# Designing a minibinder for an S1 motif domain-containing protein

The target is an S1 motif domain-containing protein from a viral metagenome.

Target sequence: MKLVSPYRNIKQNARISIEPYHMNSDIKNNMKIILKKKMEKKCNKIGYIDEVYRIVEYSDGFMPPENLNGNAIYDITFHCKICMPVVNSIIIGQIRVINQELIVAIHGPIMIFIPKENVDTNIWNISDGYINKISNIKLILGDHIKIKISDNRVNQNDNQIKSIGKLQETATTDEINNFFGNKCIANSKIHHDLPEISDNENSDSNFIL

Starting binder: QSDEELEKRAKKYGKVLFKQLMKEAGAESKFSDEELEFHLDIISFLFYLLMKKAKGKMSVEEIFKKIYKKFKDLFKNQ

The predicted pose of the binder on its target:
Amino acid sequence: MKLVSPYRNIKQNARISIEPYHMNSDIKNNMKIILKKKMEKKCNKIGYIDEVYRIVEYSDGFMPPENLNGNAIYDITFHCKICMPVVNSIIIGQIRVINQELIVAIHGPIMIFIPKENVDTNIWNISDGYINKISNIKLILGDHIKIKISDNRVNQNDNQIKSIGKLQETATTDEINNFFGNKCIANSKIHHDLPEISDNENSDSNFIL
Amino acid sequence: QSDEELEKRAKKYGKVLFKQLMKEAGAESKFSDEELEFHLDIISFLFYLLMKKAKGKMSVEEIFKKIYKKFKDLFKNQ
């Protein structure tokens, strides 16, 4: 099973409203500032926008007749880094909640829910916590675990992605370092790893509560 | 009926459930605002998932009771 970074560099389109005092020779930079304030560290339907890098291009401004404040509407294309986990991929999360019914793990803006029904009891003894039957490792708060993503929920303007996952194994130190080890998010591997699916229209519905 | 409307309703009911769980655990003053918001998100999302799975076959009260019984001790070890 292959670890897949949930981060991707992509281009997106947006429509923004620009106030008259920002319509000057520095308009491209003004657009970027406005776009970052509105969209950075928030979800849209494609994923969580971690960083807006730059405006790639923009339309002529349009001032609809009903727009009484004098603002112009611009169609823009911008380059950004998004976070969106791929269904059926494996990611590493750090445990923030662990009890008899549920594990919740975090990876950046991703909150991953692992109900106990998503734990394979052939691999894990769940009588007293979560103990791997082979390694005899007991999971505790703060541990890094590998999680297979079953489903994602992304809402406009949320500051987190909510995911459902299936517990795999503990992450080894090497796996953690490789998954997080290129701390520079602009690493060329991340830039060239385009996801095959960008939305979760066919998400796994096998959620167990 | 939409997932957005369902999730909004779930946040409302999850907030009520979360307050009850915190009061009964005696934990209301033990957590920072960030910790409280984190746990509220968890409970609200669990409410949403149950409401979605039930597809209207369970009342909100039944869902509330199910989550409450399942997670009443959630915060006692925090």

All structures and outcomes here come from computer predictions of the interface, not from measurements.

## Helix 2 and its surroundings

Q: Trial 1 makes D41E and K53I in the starting binder, the initial parent sequence. On helix 2, D41 grazes target M111, Q160 and K162, while K53 has no consistent partner. What happens?

A: Predicted affinity is about the same, so neither substitution is kept. E41 forms a salt bridge with target K162, probably through its longer reach, and I53 makes no lasting contact.

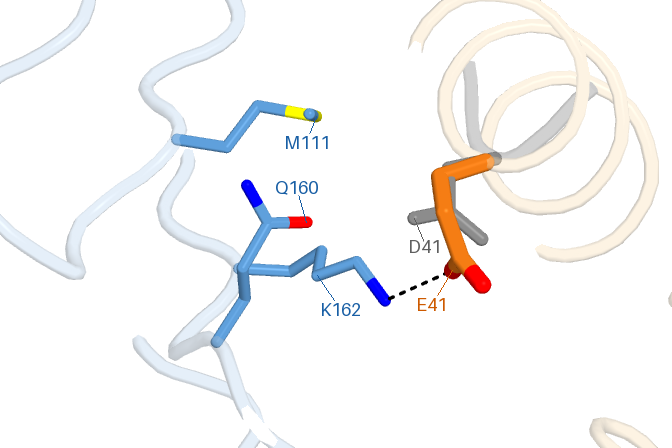
D41E, with the old side chain in gray, the new one in orange and target M111, Q160 and K162 in blue. Here and below, any dashes link polar atoms that lie close in one sampled model; the discussion ignores those that don't recur across predictions.

Q: Binder K11, on helix 1, has no regular contact with the target. What does K11H do in trial 2?

A: The design is predicted to bind about as well as before, and K11 stays. Histidine finds no partner either, which likely explains the lack of effect.

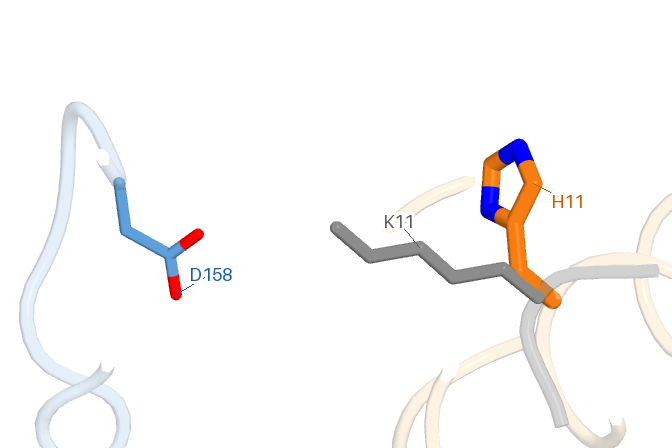
K11H, shown with target D158.

Q: Trial 3 combines F45Y and Y48I. Binder F45 rests against target F113, R153 and K162, while Y48 only brushes R153. How does the pair fare?

A: Predicted affinity is far lower, and both are discarded. The binder cannot be placed reliably, so its new contacts are unknown. An added hydroxyl may fit poorly at position 45, or the ring at 48 may be missed.

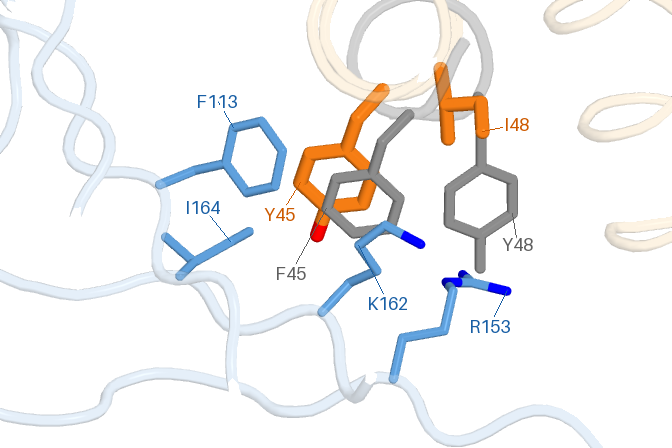
F45Y and Y48I, with target F113, R153, K162 and I164.

Q: Binder L46 lies against target L102 and F113, and L49 against target I164. What follows from L46S and L49T in trial 4?

A: This variant is predicted to bind more weakly and is dropped. S46 and T49 hardly reach those partners. Smaller, polar side chains probably cover this hydrophobic patch less well, though either substitution could be responsible.

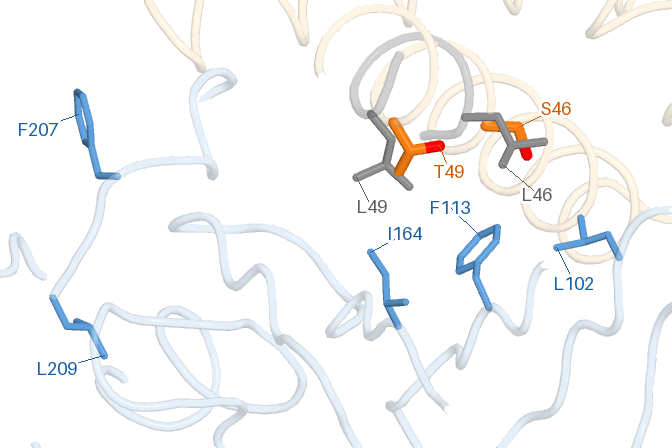
L46S and L49T, with target residues including L102, F113 and I164.

Q: Trial 5 pairs E7W with L49V. Binder E7 forms a salt bridge with target R153 and a hydrogen bond with N155, near the like-charged D158. Binder L49 meets target I164. What is the result?

A: The design is predicted to bind worse, so the parent sequence stands. W7 lies against target R153, N155 and K162, while V49 still meets I164, now joined by binder F45. Losing the polar bonds of E7 may be costly, as may shortening residue 49.

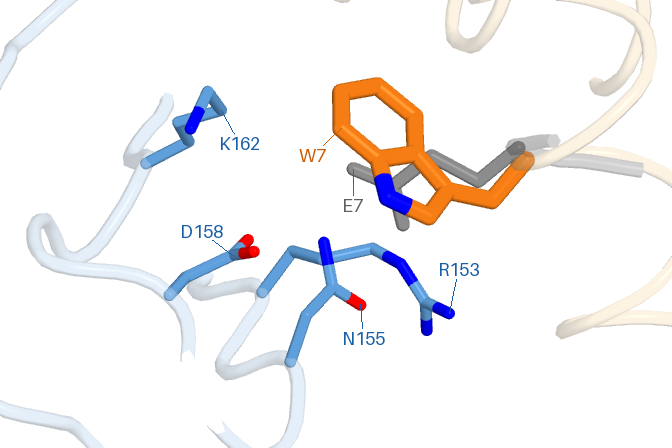
E7W, with target R153, N155, D158 and K162.

Q: Binder Y48 skims target R153, and K53 lacks a stable partner. How do Y48F and K53A perform in trial 6?

A: There is little change in predicted affinity, and neither is adopted. F48 settles against target R153, while A53 stays unengaged. The tyrosine hydroxyl appears dispensable here.

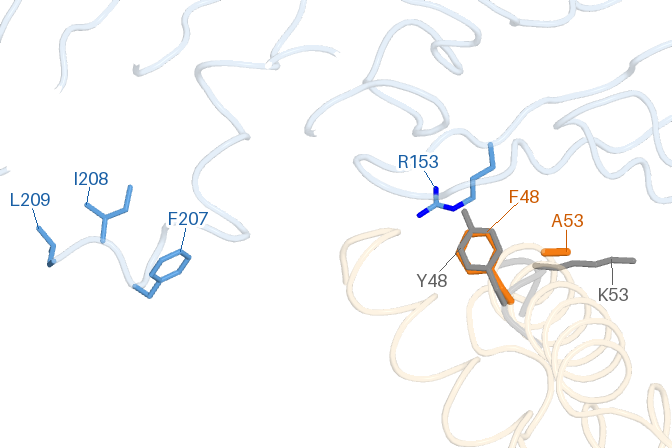
Y48F and K53A, with target R153, F207, I208 and L209.

Q: Trial 7 makes L46S alongside K66R. Binder L46 touches target L102 and F113, while K66, on helix 3, has no persistent contact. What happens?

A: Predicted binding holds about level, and the parent sequence is retained. S46 only grazes the leucine's partners, and R66 gains none. This suggests that the loss in trial 4 owes more to L49T, or to changing both leucines together.

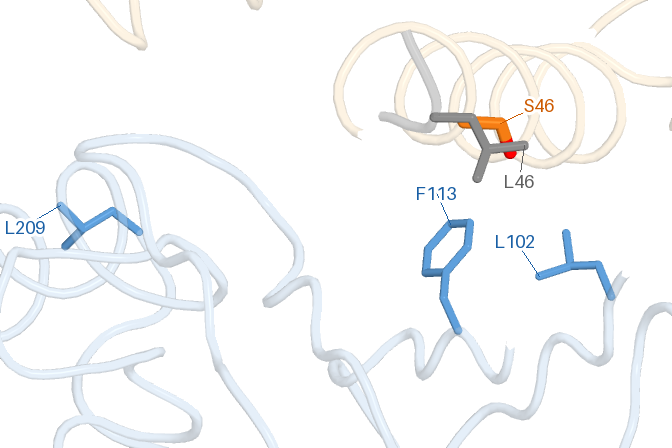
L46S, with target L102, F113 and L209.

Q: Binder E4 makes faint contact with target R153, and K53 has no settled partner. What do E4W and K53W bring in trial 8?

A: Predicted affinity is lower, and the pair is set aside. The binder's position is too uncertain to assign contacts. One or both bulky rings may disturb the fit, but that is conjecture.

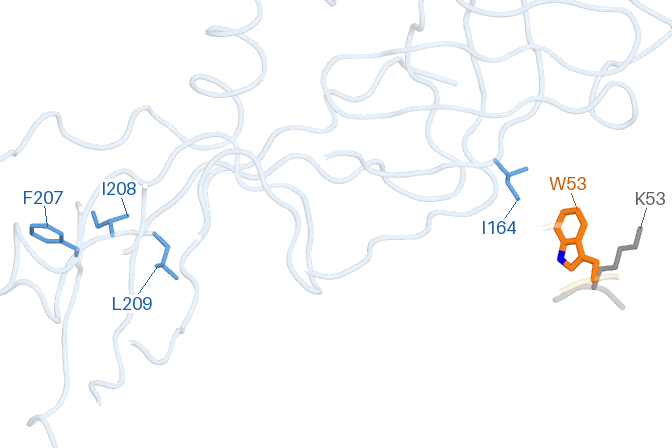
K53W, with target I164, F207, I208 and L209.

Q: Trial 9 makes F45E alone, replacing the ring that meets target F113, R153 and K162. How does an acid fare there?

A: It is predicted to bind about equally well, so F45 remains. E45 still touches target F113 and K162 and forms a salt bridge with R153, while binder D3 loses its own bridge to that arginine. One charge pair may simply replace another.

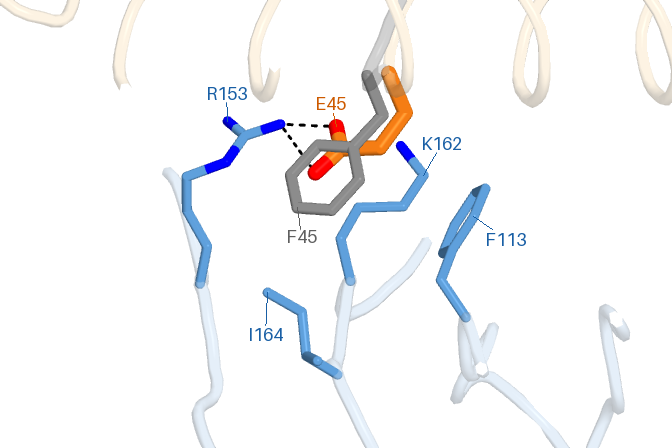
F45E, with target F113, R153, K162 and I164.

## Around target E101, R153 and I164

Q: On helix 3, binder K70 leans on target E101, and F71 on target L102. What comes of K70R and F71Y in trial 10?

A: Predicted affinity hardly moves, and neither is carried forward. R70 keeps the contact with target E101 and adds a salt bridge, while Y71 loses its hold on L102. The effects may cancel, or both may be small.

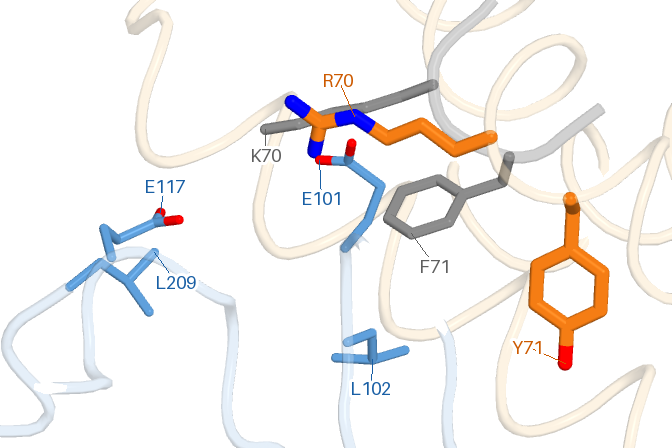
K70R and F71Y, with target E101, L102, E117 and L209.

Q: Trial 11 introduces E4D and L49I. Binder E4 just reaches target R153, and L49 sits against target I164. What is the outcome?

A: The design is predicted to bind more tightly and becomes the parent sequence. D4 forms a salt bridge with target R153, and I49 touches both F113 and I164.

The binder also shifts. Its K52 pairs with target D151, its E7 presses against R153 and its F45 reaches I164, while its D3 loses the bridge to R153 and its F38 leaves I106. Better charge pairing and a closer hydrophobic fit may both contribute, but neither substitution is tested alone.

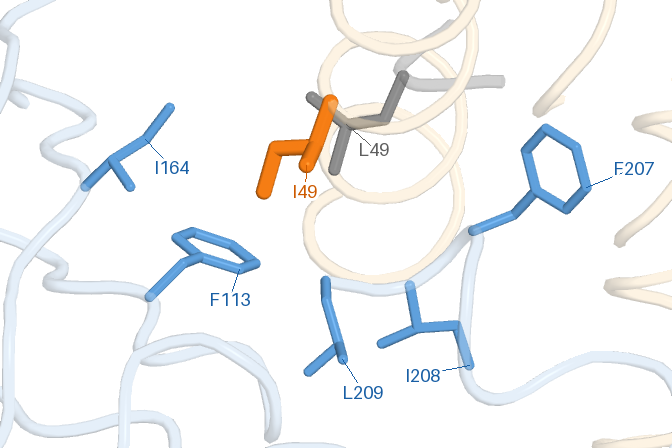
L49I, with target F113, I164, F207, I208 and L209.

Q: Binder E7 now lies along target R153, forming a salt bridge with it and a hydrogen bond with N155. Binder K66 remains unpartnered. What do E7Q and K66E do in trial 12?

A: This design is predicted to bind far more weakly and is rejected. Q7 keeps only the hydrogen bond, and E66 has no regular contact. As the binder moves, its D3 and D4 lose their bonds to target R153, and its K52 approaches that like charge. New contacts from binder Y48 and F71 evidently do not compensate. The charge at position 7 probably helps anchor helix 1, although K66E may share the blame.

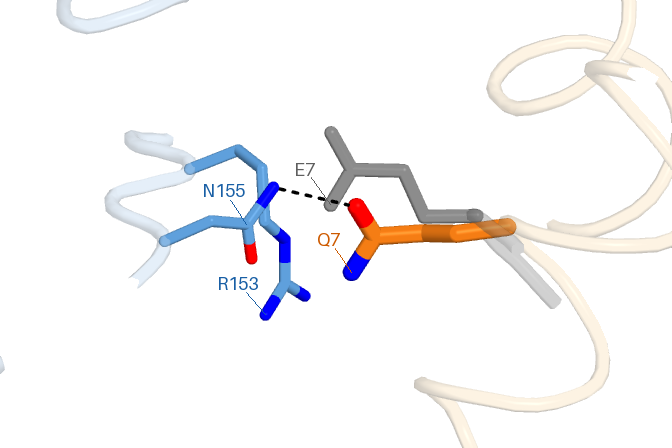
E7Q, with target R153 and N155.

Q: In the current parent sequence, binder K70 touches target E101 and forms a salt bridge with it. How does K70M fare in trial 13?

A: Predicted affinity is higher, and M70 joins the parent sequence. Methionine rests against target E101 without the bridge. The binder shifts, losing the backbone hydrogen bond from its D3 to target R153 and the close packing of its E7 there. These contacts do not explain the gain, though methionine may be cheaper than lysine to withdraw from water.

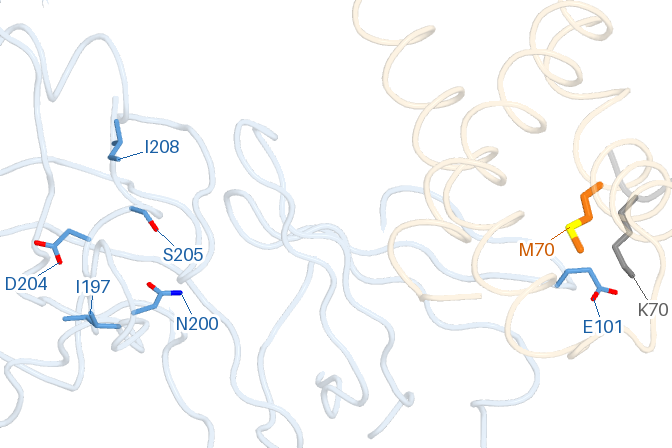
K70M, with target residues including E101, I197 and N200.

## The target's strands and the interface margins

Q: Trial 14 makes F45I and L46I. Binder F45 now contacts target F113, R153, K162 and I164, and L46 contacts target L102. What follows?

A: The variant is predicted to bind far worse and is discarded. No dependable arrangement of the complex emerges. Isoleucine branches close to the backbone, so two in a row may strain the helix or fit this surface poorly.

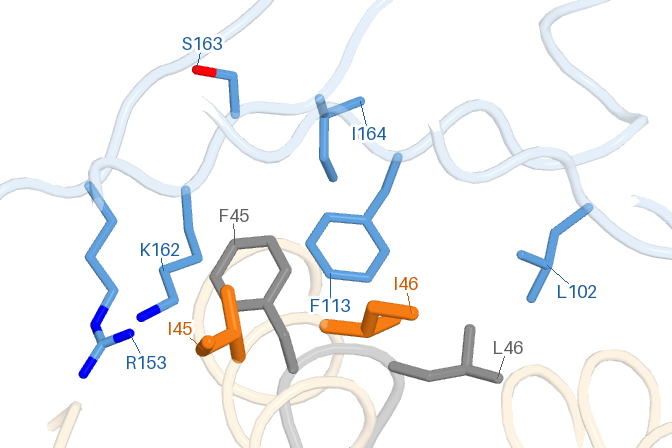
F45I and L46I, with target L102, F113, R153, K162, S163 and I164.

Q: Binder F18, on helix 1, makes no sustained contact with the target. What does F18D change in trial 15?

A: Predicted affinity stays much the same, and F18 is retained. D18 also lacks a partner, which probably explains the tolerance. Elsewhere, binder D41 gains contact with target M111, and binder I42 loses target V104.

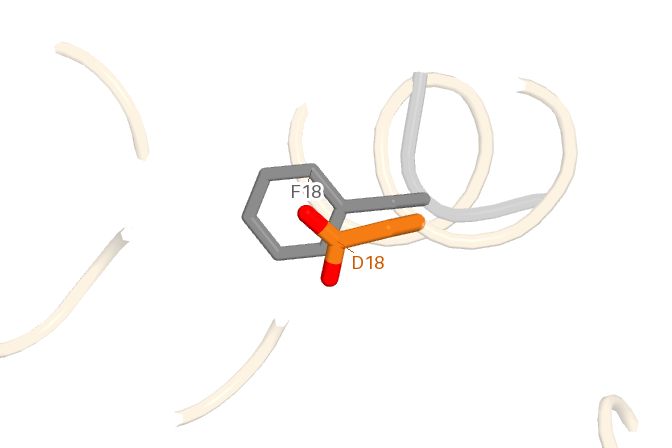
F18D, with no target residue near enough to be drawn.

Q: Trial 16 combines K11R and D41G. Binder K11 now brushes target D158, and D41 rests on target K162. What is the effect?

A: The design is predicted to bind about as tightly as the parent sequence, which stays in place. R11 forms a salt bridge with target D158 but also nears the positive K162. G41 only skims target M111, F113 and K162. Repulsion and lost packing may offset the new bridge.

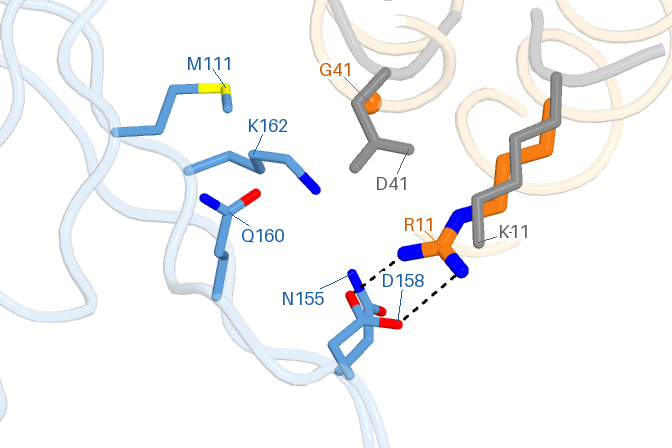
D41G and K11R, with target M111, N155, D158, Q160 and K162.

Q: Binder I42 sits against target V104 and F113, while F71 no longer has a consistent partner. What do I42V and F71T yield in trial 17?

A: The binder is predicted to bind better, and both are kept. V42 retains only target F113, and T71 remains unengaged. Binder E37 gains a hydrogen bond to target N159, while binder D41 and L46 reach target M111 and F113, respectively. A smaller side chain may let helix 2 settle closer, but the credit cannot be divided between the substitutions.

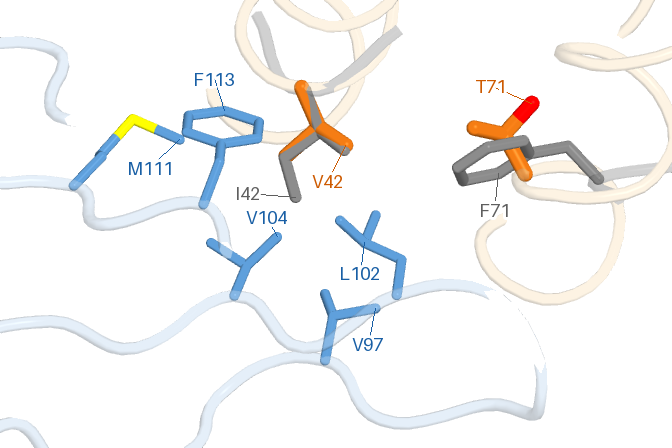
I42V and F71T, with target V97, L102, V104, M111 and F113.

## The whole interface

The best design carries E4D, I42V, L49I, K70M and F71T, and is predicted to bind far more tightly than the starting binder.

Final sequence: QSDDELEKRAKKYGKVLFKQLMKEAGAESKFSDEELEFHLDVISFLFYILMKKAKGKMSVEEIFKKIYKMTKDLFKNQ

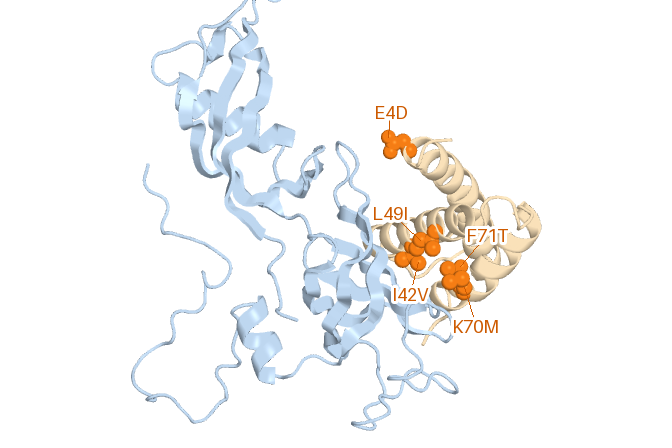
The final complex, with the target in pale blue, the binder in pale orange and side chains that differ from the start as orange spheres.

The predictions favor a hydrophobic face on helix 2, with V42, F45, L46 and I49 gathered around target F113 and extending to L102 and I164. Binder F38 continues that face toward target R96, V97 and M111. Isoleucine appears to suit position 49, where both designs with smaller residues fare worse. Glutamate at 45 and serine at 46 are tolerated without benefit.

Beside this patch, the favored design offers the acids D4 and E7 to target R153, and pairs its K52 and K53 with target D151 and E117. On helix 3, methionine is preferred to lysine at position 70, the only gain traced to a single substitution.

The predictions argue against removing the charge at 7, placing tyrosine or isoleucine at 45, or putting tryptophans at 4 and 53, although each warning rests on paired substitutions. An extra salt bridge is no guarantee of progress: designs that add one at 11, 41, 45 or 70 leave predicted affinity about where it was.